Side-chain replacements in a minibinder against Falsirhodobacter gluconokinase

The target is gluconokinase from Falsirhodobacter, with the sequence: MVLMGVSGCGKTTVGNALAAAIGLPYLDGDILHSDAAVAKMAKGIPLTDEDRWPWLRRVGAALAEQPRILGCSALKRAYRDLLRQEAGEILFIHLTGAPGVIAERMRRRSGHFMPEVLLQSQLADLQPPGPDEMAAPVDIDQPVEGIVRDIQLAMARAEASR

The starting minibinder has the sequence: QISEEEREELAAIVLALMRIIRFLQDELDRVAREPGFRDSPEGKRRMKILNKIQMILFMALEDLRDELYYGRQ

Predicted starting complex, target first:
């Protein structure tokens, strides 16, 4: 299972709460970037899609190795297609909300400037899951307990459709 | 704006943090694959402690990455 969405949607907080509720480990997909990719980002050089393909293959391998909750933005359809190619069937939970809700969560969590610019860039990249993808949107504008409950309902529906 | 030297130090800290998190993840995966121990009281307590530590480190990683983006702006 992948928790997807833009930065500030709460993947880490929700992922840890869900891990506790269902007994699966949470993994932040960002830790699977190569040292070279991290060094490039630290120099302020944007990653290209060519930089992302090896990383996404590592994410897919981690999903195939054992059942887990994996946090990965997975904003583009091509990224999700590669993950399914590597790991087979994946339920994508799209943590979503109004841009204002996401922006407010980013301000409260980070205290950093310019969350609007980062958010707008990620929203521009976002290709929401299509009707042919095994995915469910989950609204973040509620307590984390409600988000976890809605994810568990989506998991039950996906299991019943098998 | 952070200086180039500060940016390099921050990047080195991010890499070190990622390596610690990868080590913790490898430990969590090892426990999850051990028959019996994972479901024992001791295994459950170990998983809870390791997950708590890893959550703290994931949140620190997020903040440090935001600092690199912030200094970029």

All structures and binding outcomes described here are computed predictions, not measurements.

The binder with L15E+Q25L+E62K is predicted to underperform the starting design, which remains the running best. Originally, binder L15 rests on target D35 and V38, Q25 lies against target L27, and E62 forms a hydrogen bond to target T12 and a salt bridge to R109. The mutant has no reliable modelled pose. Charge repulsion is a plausible cause, since E15 would face an aspartate and K62 an arginine.

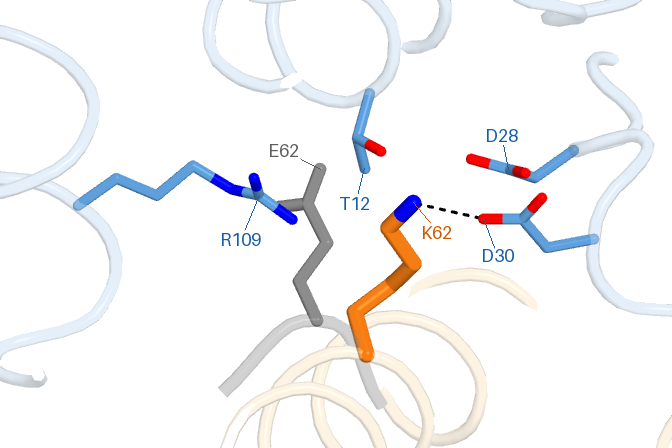
E62K near target T12, D28, D30 and R109, with the old side chain gray, the new one orange and target residues blue. Here and below, any dashes link polar atoms that lie close in one sampled model; the description keeps to bonds found in a majority of the models.

M18R+M47F+M59L, compared with the running best, is predicted to enhance affinity for the target. In the first helix, R18 keeps methionine's packing on target I31 and V38, adding a salt bridge to D35 and hydrogen bonds to the I31 and H33 backbone. In the second helix, F47 covers target A19, G23, L24 and P25, where methionine had no lasting contact, and L59 settles onto target T12. Binder R19 loses its bridge to target D35. The replacements are carried forward together, their individual shares unknown.

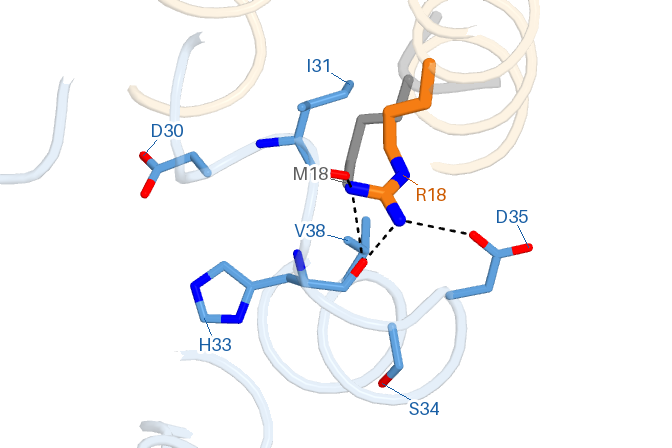
M18R beside target D30, I31, H33, D35 and V38.

The F58I mutant is predicted to show much stronger binding than the running best. Binder F58, in the second helix, lies on target Y26 and D28; isoleucine keeps both and also reaches T12. Elsewhere, binder D63 gains a salt bridge to target R109, while binder R65 loses one to target D28. A compact, branched side chain probably lets the helix seat better than the ring does. F58I is retained.

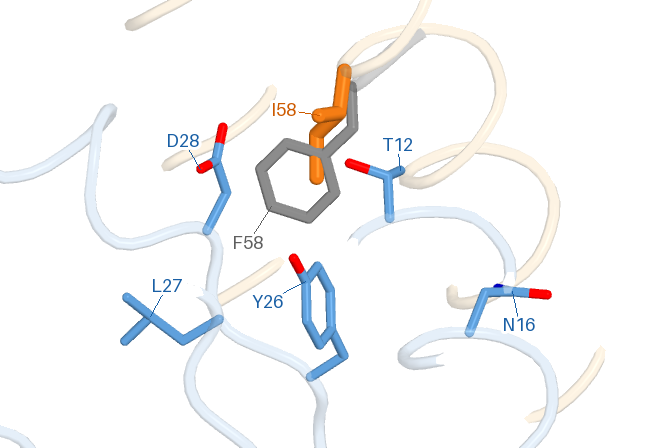
F58I among target T12, N16, Y26, L27 and D28.

The computed outcome of R18L is a less stable complex, and it is not kept. Leucine still packs on target I31 and V38 but cannot make arginine's salt bridge to D35 or its hydrogen bonds to the I31 and H33 backbone. Nonpolar contact alone appears insufficient here.

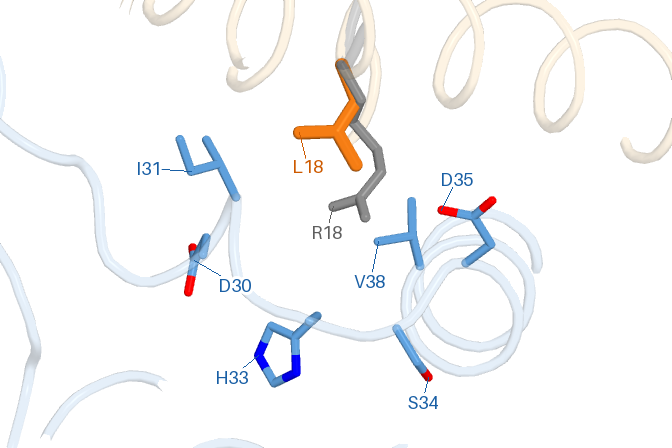
R18L beside target I31, H33, D35 and V38.

The binder is next changed by Y69I, with no net effect expected on binding. Near the end of the second helix, either side chain packs on target M41, so this contact seems not to require a ring. The running best keeps tyrosine.

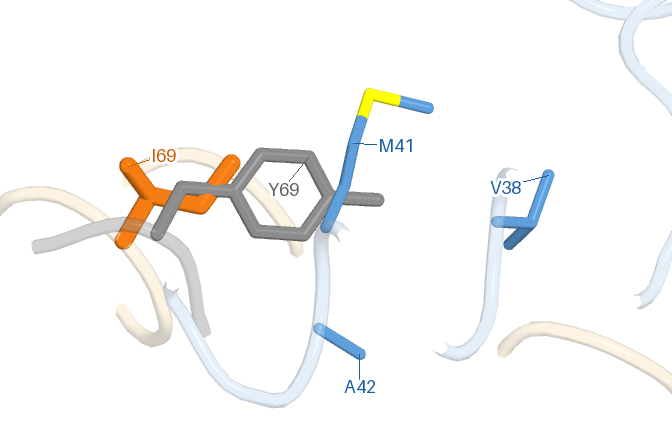
Y69I near target V38, M41 and A42.

N51S+M55A+R72A seems, in the prediction, to hurt binding and is dropped. Binder N51, in the second helix, hydrogen-bonds to both the side chain and backbone of target N16, which the shorter serine only grazes. A55 still packs on target N16, and the tail residue R72 had only marginal contacts to lose. The missing hydrogen bonds are the likeliest cause, though this mutant does not isolate them.

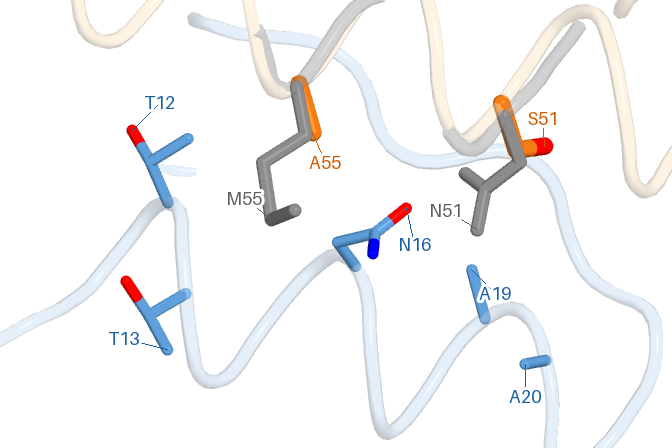
N51S and M55A near target T12, T13, N16 and A19.

The binder with D29Y+N51Y+D66L is predicted to fall far short of the running best and is discarded. No dependable pose emerges. The replacements remove binder D29's salt bridge to target R68, N51's hydrogen bonding to target N16, and D66's salt bridge to target R109. Bulky, uncharged side chains are probably poor substitutes at these polar sites.

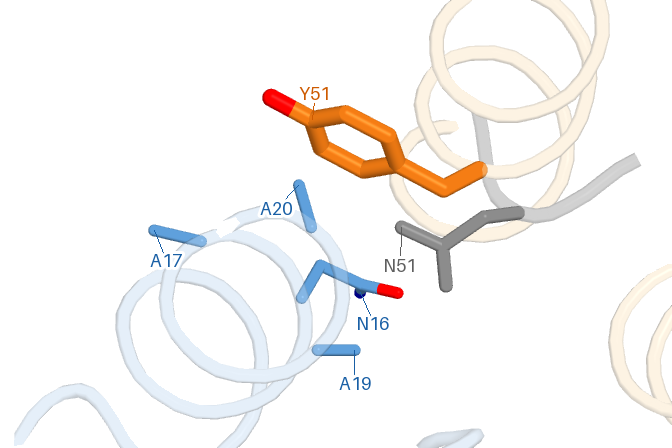
N51Y near target N16, A17, A19 and A20.

R18H+F47Y+I58Q, compared with the running best, is expected to reduce affinity sharply and is not adopted. H18 retains its packing and a hydrogen bond to the backbone of target H33, but loses the bridge to D35. Y47 withdraws from the target's A19–P25 patch, just brushing P25, and Q58 holds only target D28, giving up T12 and Y26. Added polarity may suit neither packing site, but the three effects cannot be separated.

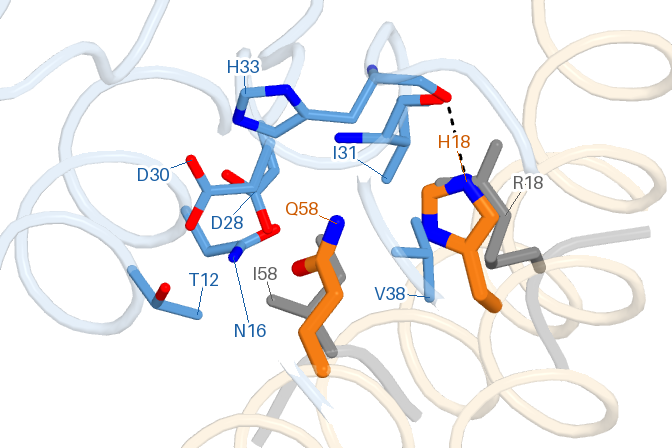
R18H and I58Q with target T12, D28, I31, H33 and V38.

The L15Y+R38H+R65M mutant is expected to bind more strongly than the running best. Where leucine in the first helix made only glancing contact, Y15 packs on target D35 and V38 and hydrogen-bonds to the D35 backbone. In the second helix, M65 trades arginine's salt bridge to target D30 for packing on V38 and M41. Binder H38, in the connecting loop, skims target I22 and G23. Fuller coverage around target V38 may explain the gain, and all three replacements enter the running best.

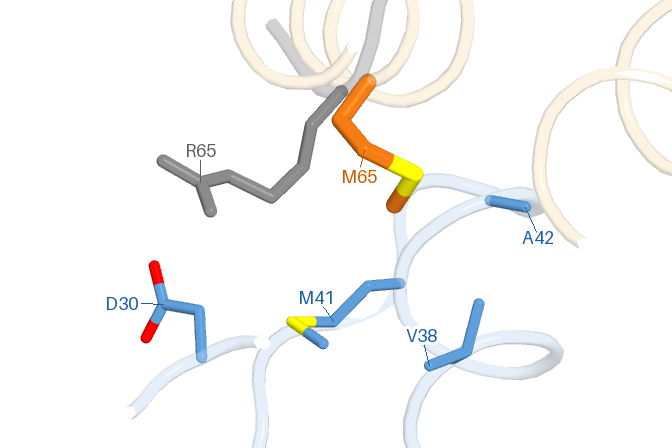
R65M near target D30, V38, M41 and A42.

The modelled outcome of Y70F is a complex of essentially unchanged stability. At the end of the second helix, phenylalanine keeps tyrosine's packing on target L118 and adds M114. The hydroxyl appears dispensable, but the extra contact brings no evident benefit, and Y70 stays.

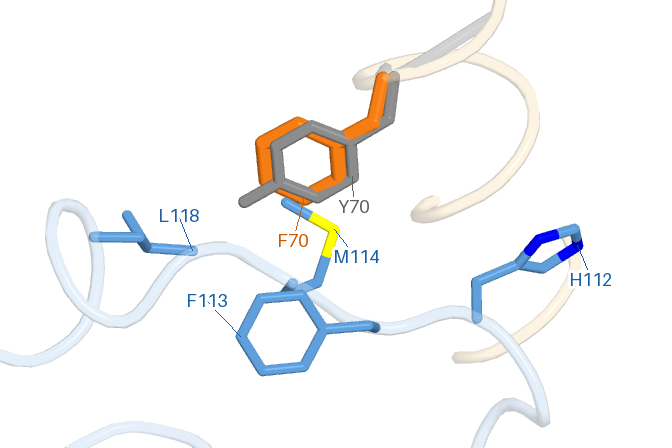
Y70F near target H112, F113, M114 and L118.

The binder is then changed by M55A alone, and no net effect on binding is predicted. Alanine, like methionine, packs on target N16, although binder N51 loses a backbone hydrogen bond to that residue. This suggests that the earlier loss with N51S+M55A+R72A owes more to the other replacements. The running best keeps M55.

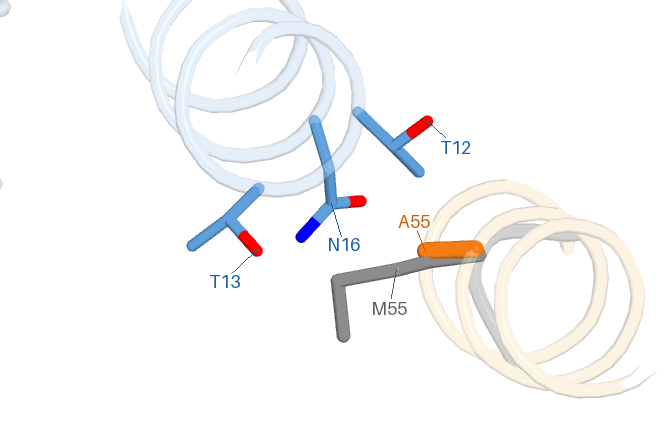
M55A near target T12, T13 and N16.

F37A+N51Q+Y69E looks very damaging to computed binding and is set aside. In the binder's loop, A37 loses phenylalanine's contact with target G23. Q51 keeps the amide but, one methylene longer, no longer hydrogen-bonds to target N16. E69 hardly reaches target M41, whereas tyrosine in the running best covers M41, G44 and P46. Several separate footholds weaken at once, so none can be singled out.

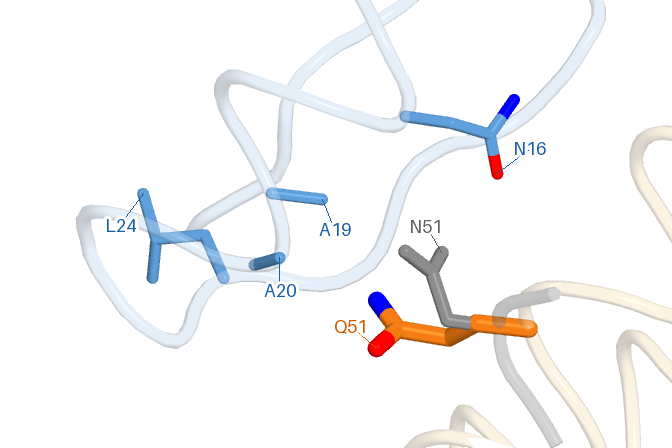
N51Q near target N16, A19, A20 and L24.

The binder with K48R is predicted to match the running best, which keeps its lysine. That lysine, in the second helix, only brushes target A20, and arginine makes no persistent contact. A charge-preserving swap at the rim plausibly matters little.

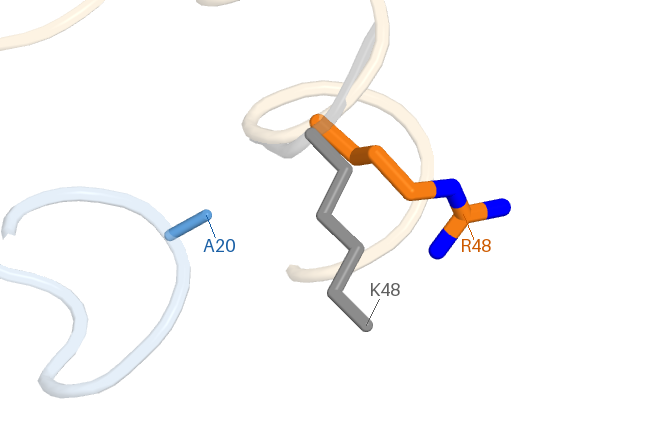
K48R near target A20.

I21V+D29E+A32K, compared with the running best, is predicted to lower affinity greatly and is not kept. Along the first helix, V21 still packs on target I31, and E29 preserves the hydrogen bond to target Q66 and the salt bridge to R68. K32 exchanges alanine's packing on target P25 for a hydrogen bond to the G23 backbone. Binder L28 also leaves target P25, and binder R18 loses its bridge to target D35. The longer side chains may displace the helix, though the local contacts do not account for so large a loss.

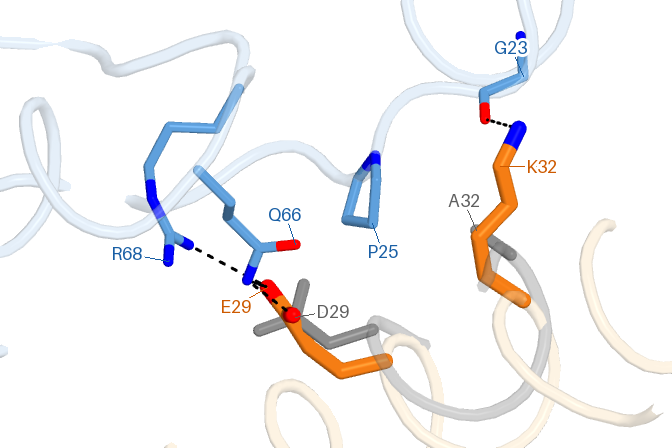
D29E and A32K with target G23, P25, Q66 and R68.

The R18K+D29S+F47S mutant is predicted to bind far more weakly than the running best and is discarded. Its placement on the target is uncertain. K18 keeps the charge but lacks the guanidinium group that bonds to the backbone of target D30, I31 and H33. S29 cannot form a salt bridge with target R68, and S47 removes the ring from target A19, G23 and P25. Any of these could contribute.

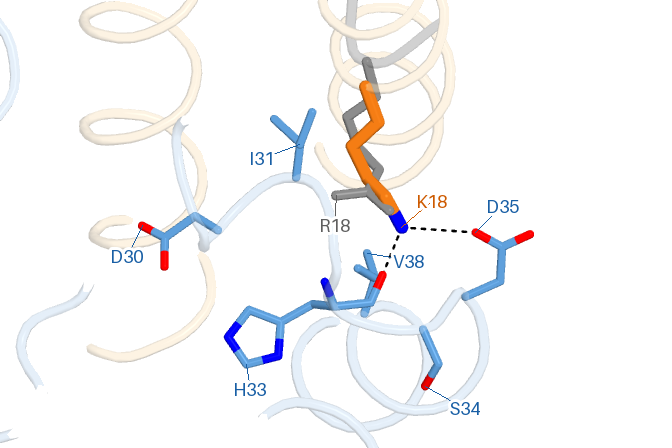
R18K beside target D30, I31, H33 and D35.

The predicted outcome of I21L+I58V+L61A is a complex about as stable as before, and the running best stands. L21 packs on target I31 as isoleucine did, V58 holds target T12 and D28 while losing Y26, and A61 gives up only a faint contact with target I31. These positions appear to tolerate modest aliphatic changes.

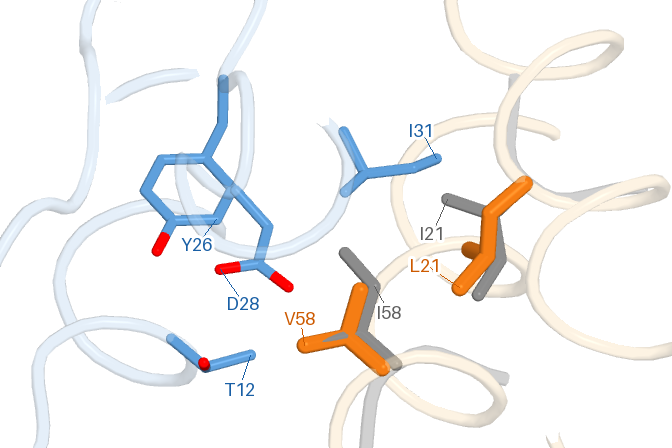
I58V and I21L with target T12, Y26, D28 and I31.

The binder is changed by F47M+M55R+Y70F, and severe impairment of binding is expected, so the mutant is dropped. M47 touches only target G23, losing the ring's contacts with A19 and P25. R55 keeps target N16, adds packing on T12 and hydrogen-bonds to T13, while F70 extends from target L118 to M114 and P115. Since Y70F alone is predicted to be neutral, the lost ring at 47, the new charge at 55, or both are the probable cause.

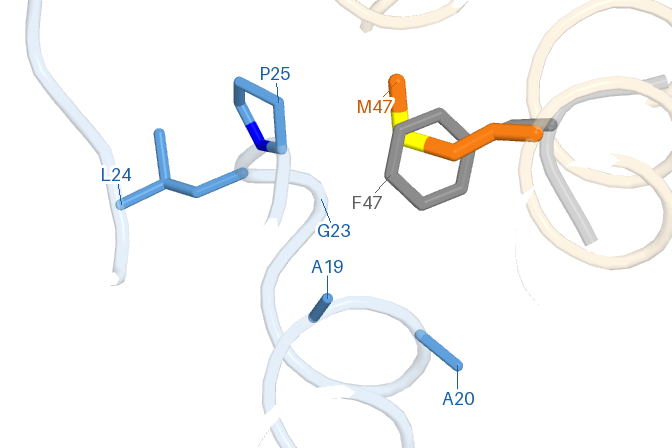
F47M beside target A19, G23, L24 and P25.

K52A seems binding-neutral in the prediction, and the running best is unchanged. This second-helix lysine makes only slight contact with target N16, and alanine makes no stable one, so there is apparently little to lose.

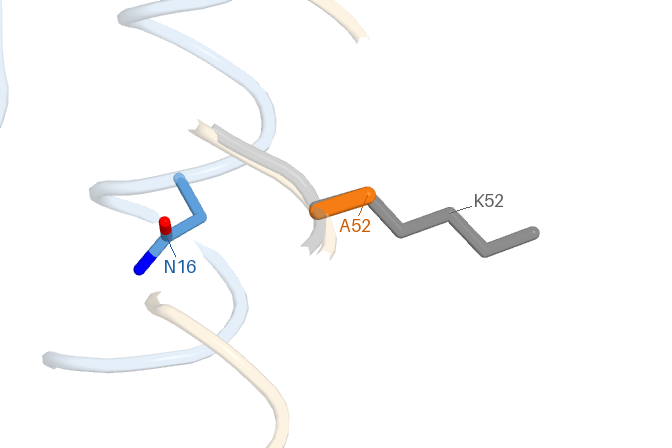
K52A near target N16.

The binder with R18H is predicted to underperform the running best and is not retained. Histidine packs on target I31 and V38 but lacks arginine's salt bridge to D35 and its hydrogen bonds to the D30, I31 and H33 backbone. As with leucine, the packing survives, which points to the polar network as arginine's main contribution.

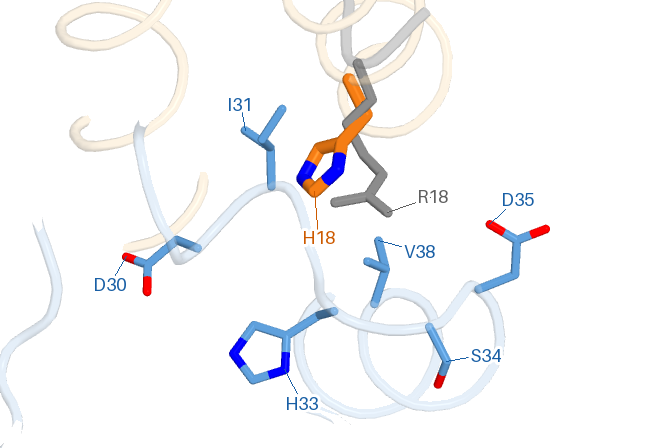
R18H beside target D30, I31, H33, D35 and V38.

The overall best design carries L15Y+M18R+R38H+M47F+F58I+M59L+R65M. It has a confidently modelled interface and is predicted to bind far better than the start. Its sequence is: QISEEEREELAAIVYALRRIIRFLQDELDRVAREPGFHDSPEGKRRFKILNKIQMILILALEDLMDELYYGRQ

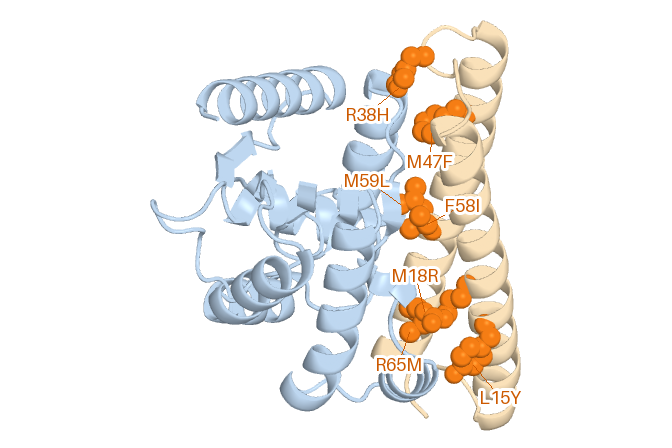
The final complex, with the target pale blue, the binder pale orange and side chains that differ from the start as orange spheres.

For this target, the predictions favor arginine at binder position 18, pairing with target D35 and the nearby backbone, and a compact aliphatic residue at 58, over target T12 and D28. Single replacements support both choices. On the evidence of combined mutants, they also favor phenylalanine at 47 on target A19, G23 and P25, asparagine at 51 against target N16, and tyrosine at 15 with methionine at 65 around target V38. The best design keeps acidic residues facing the target's arginines, with D29 at R68 and E62, D63 and D66 at R109.

Binder positions 21, 48, 52, 55, 61, 69 and 70 accept the conservative or smaller replacements tried with little predicted change. The predictions argue against leucine or histidine at 18 and phenylalanine at 58. Less directly, they discourage replacing F47 or N51, putting lysine at 32, and removing or reversing the charges that face target R68 and R109.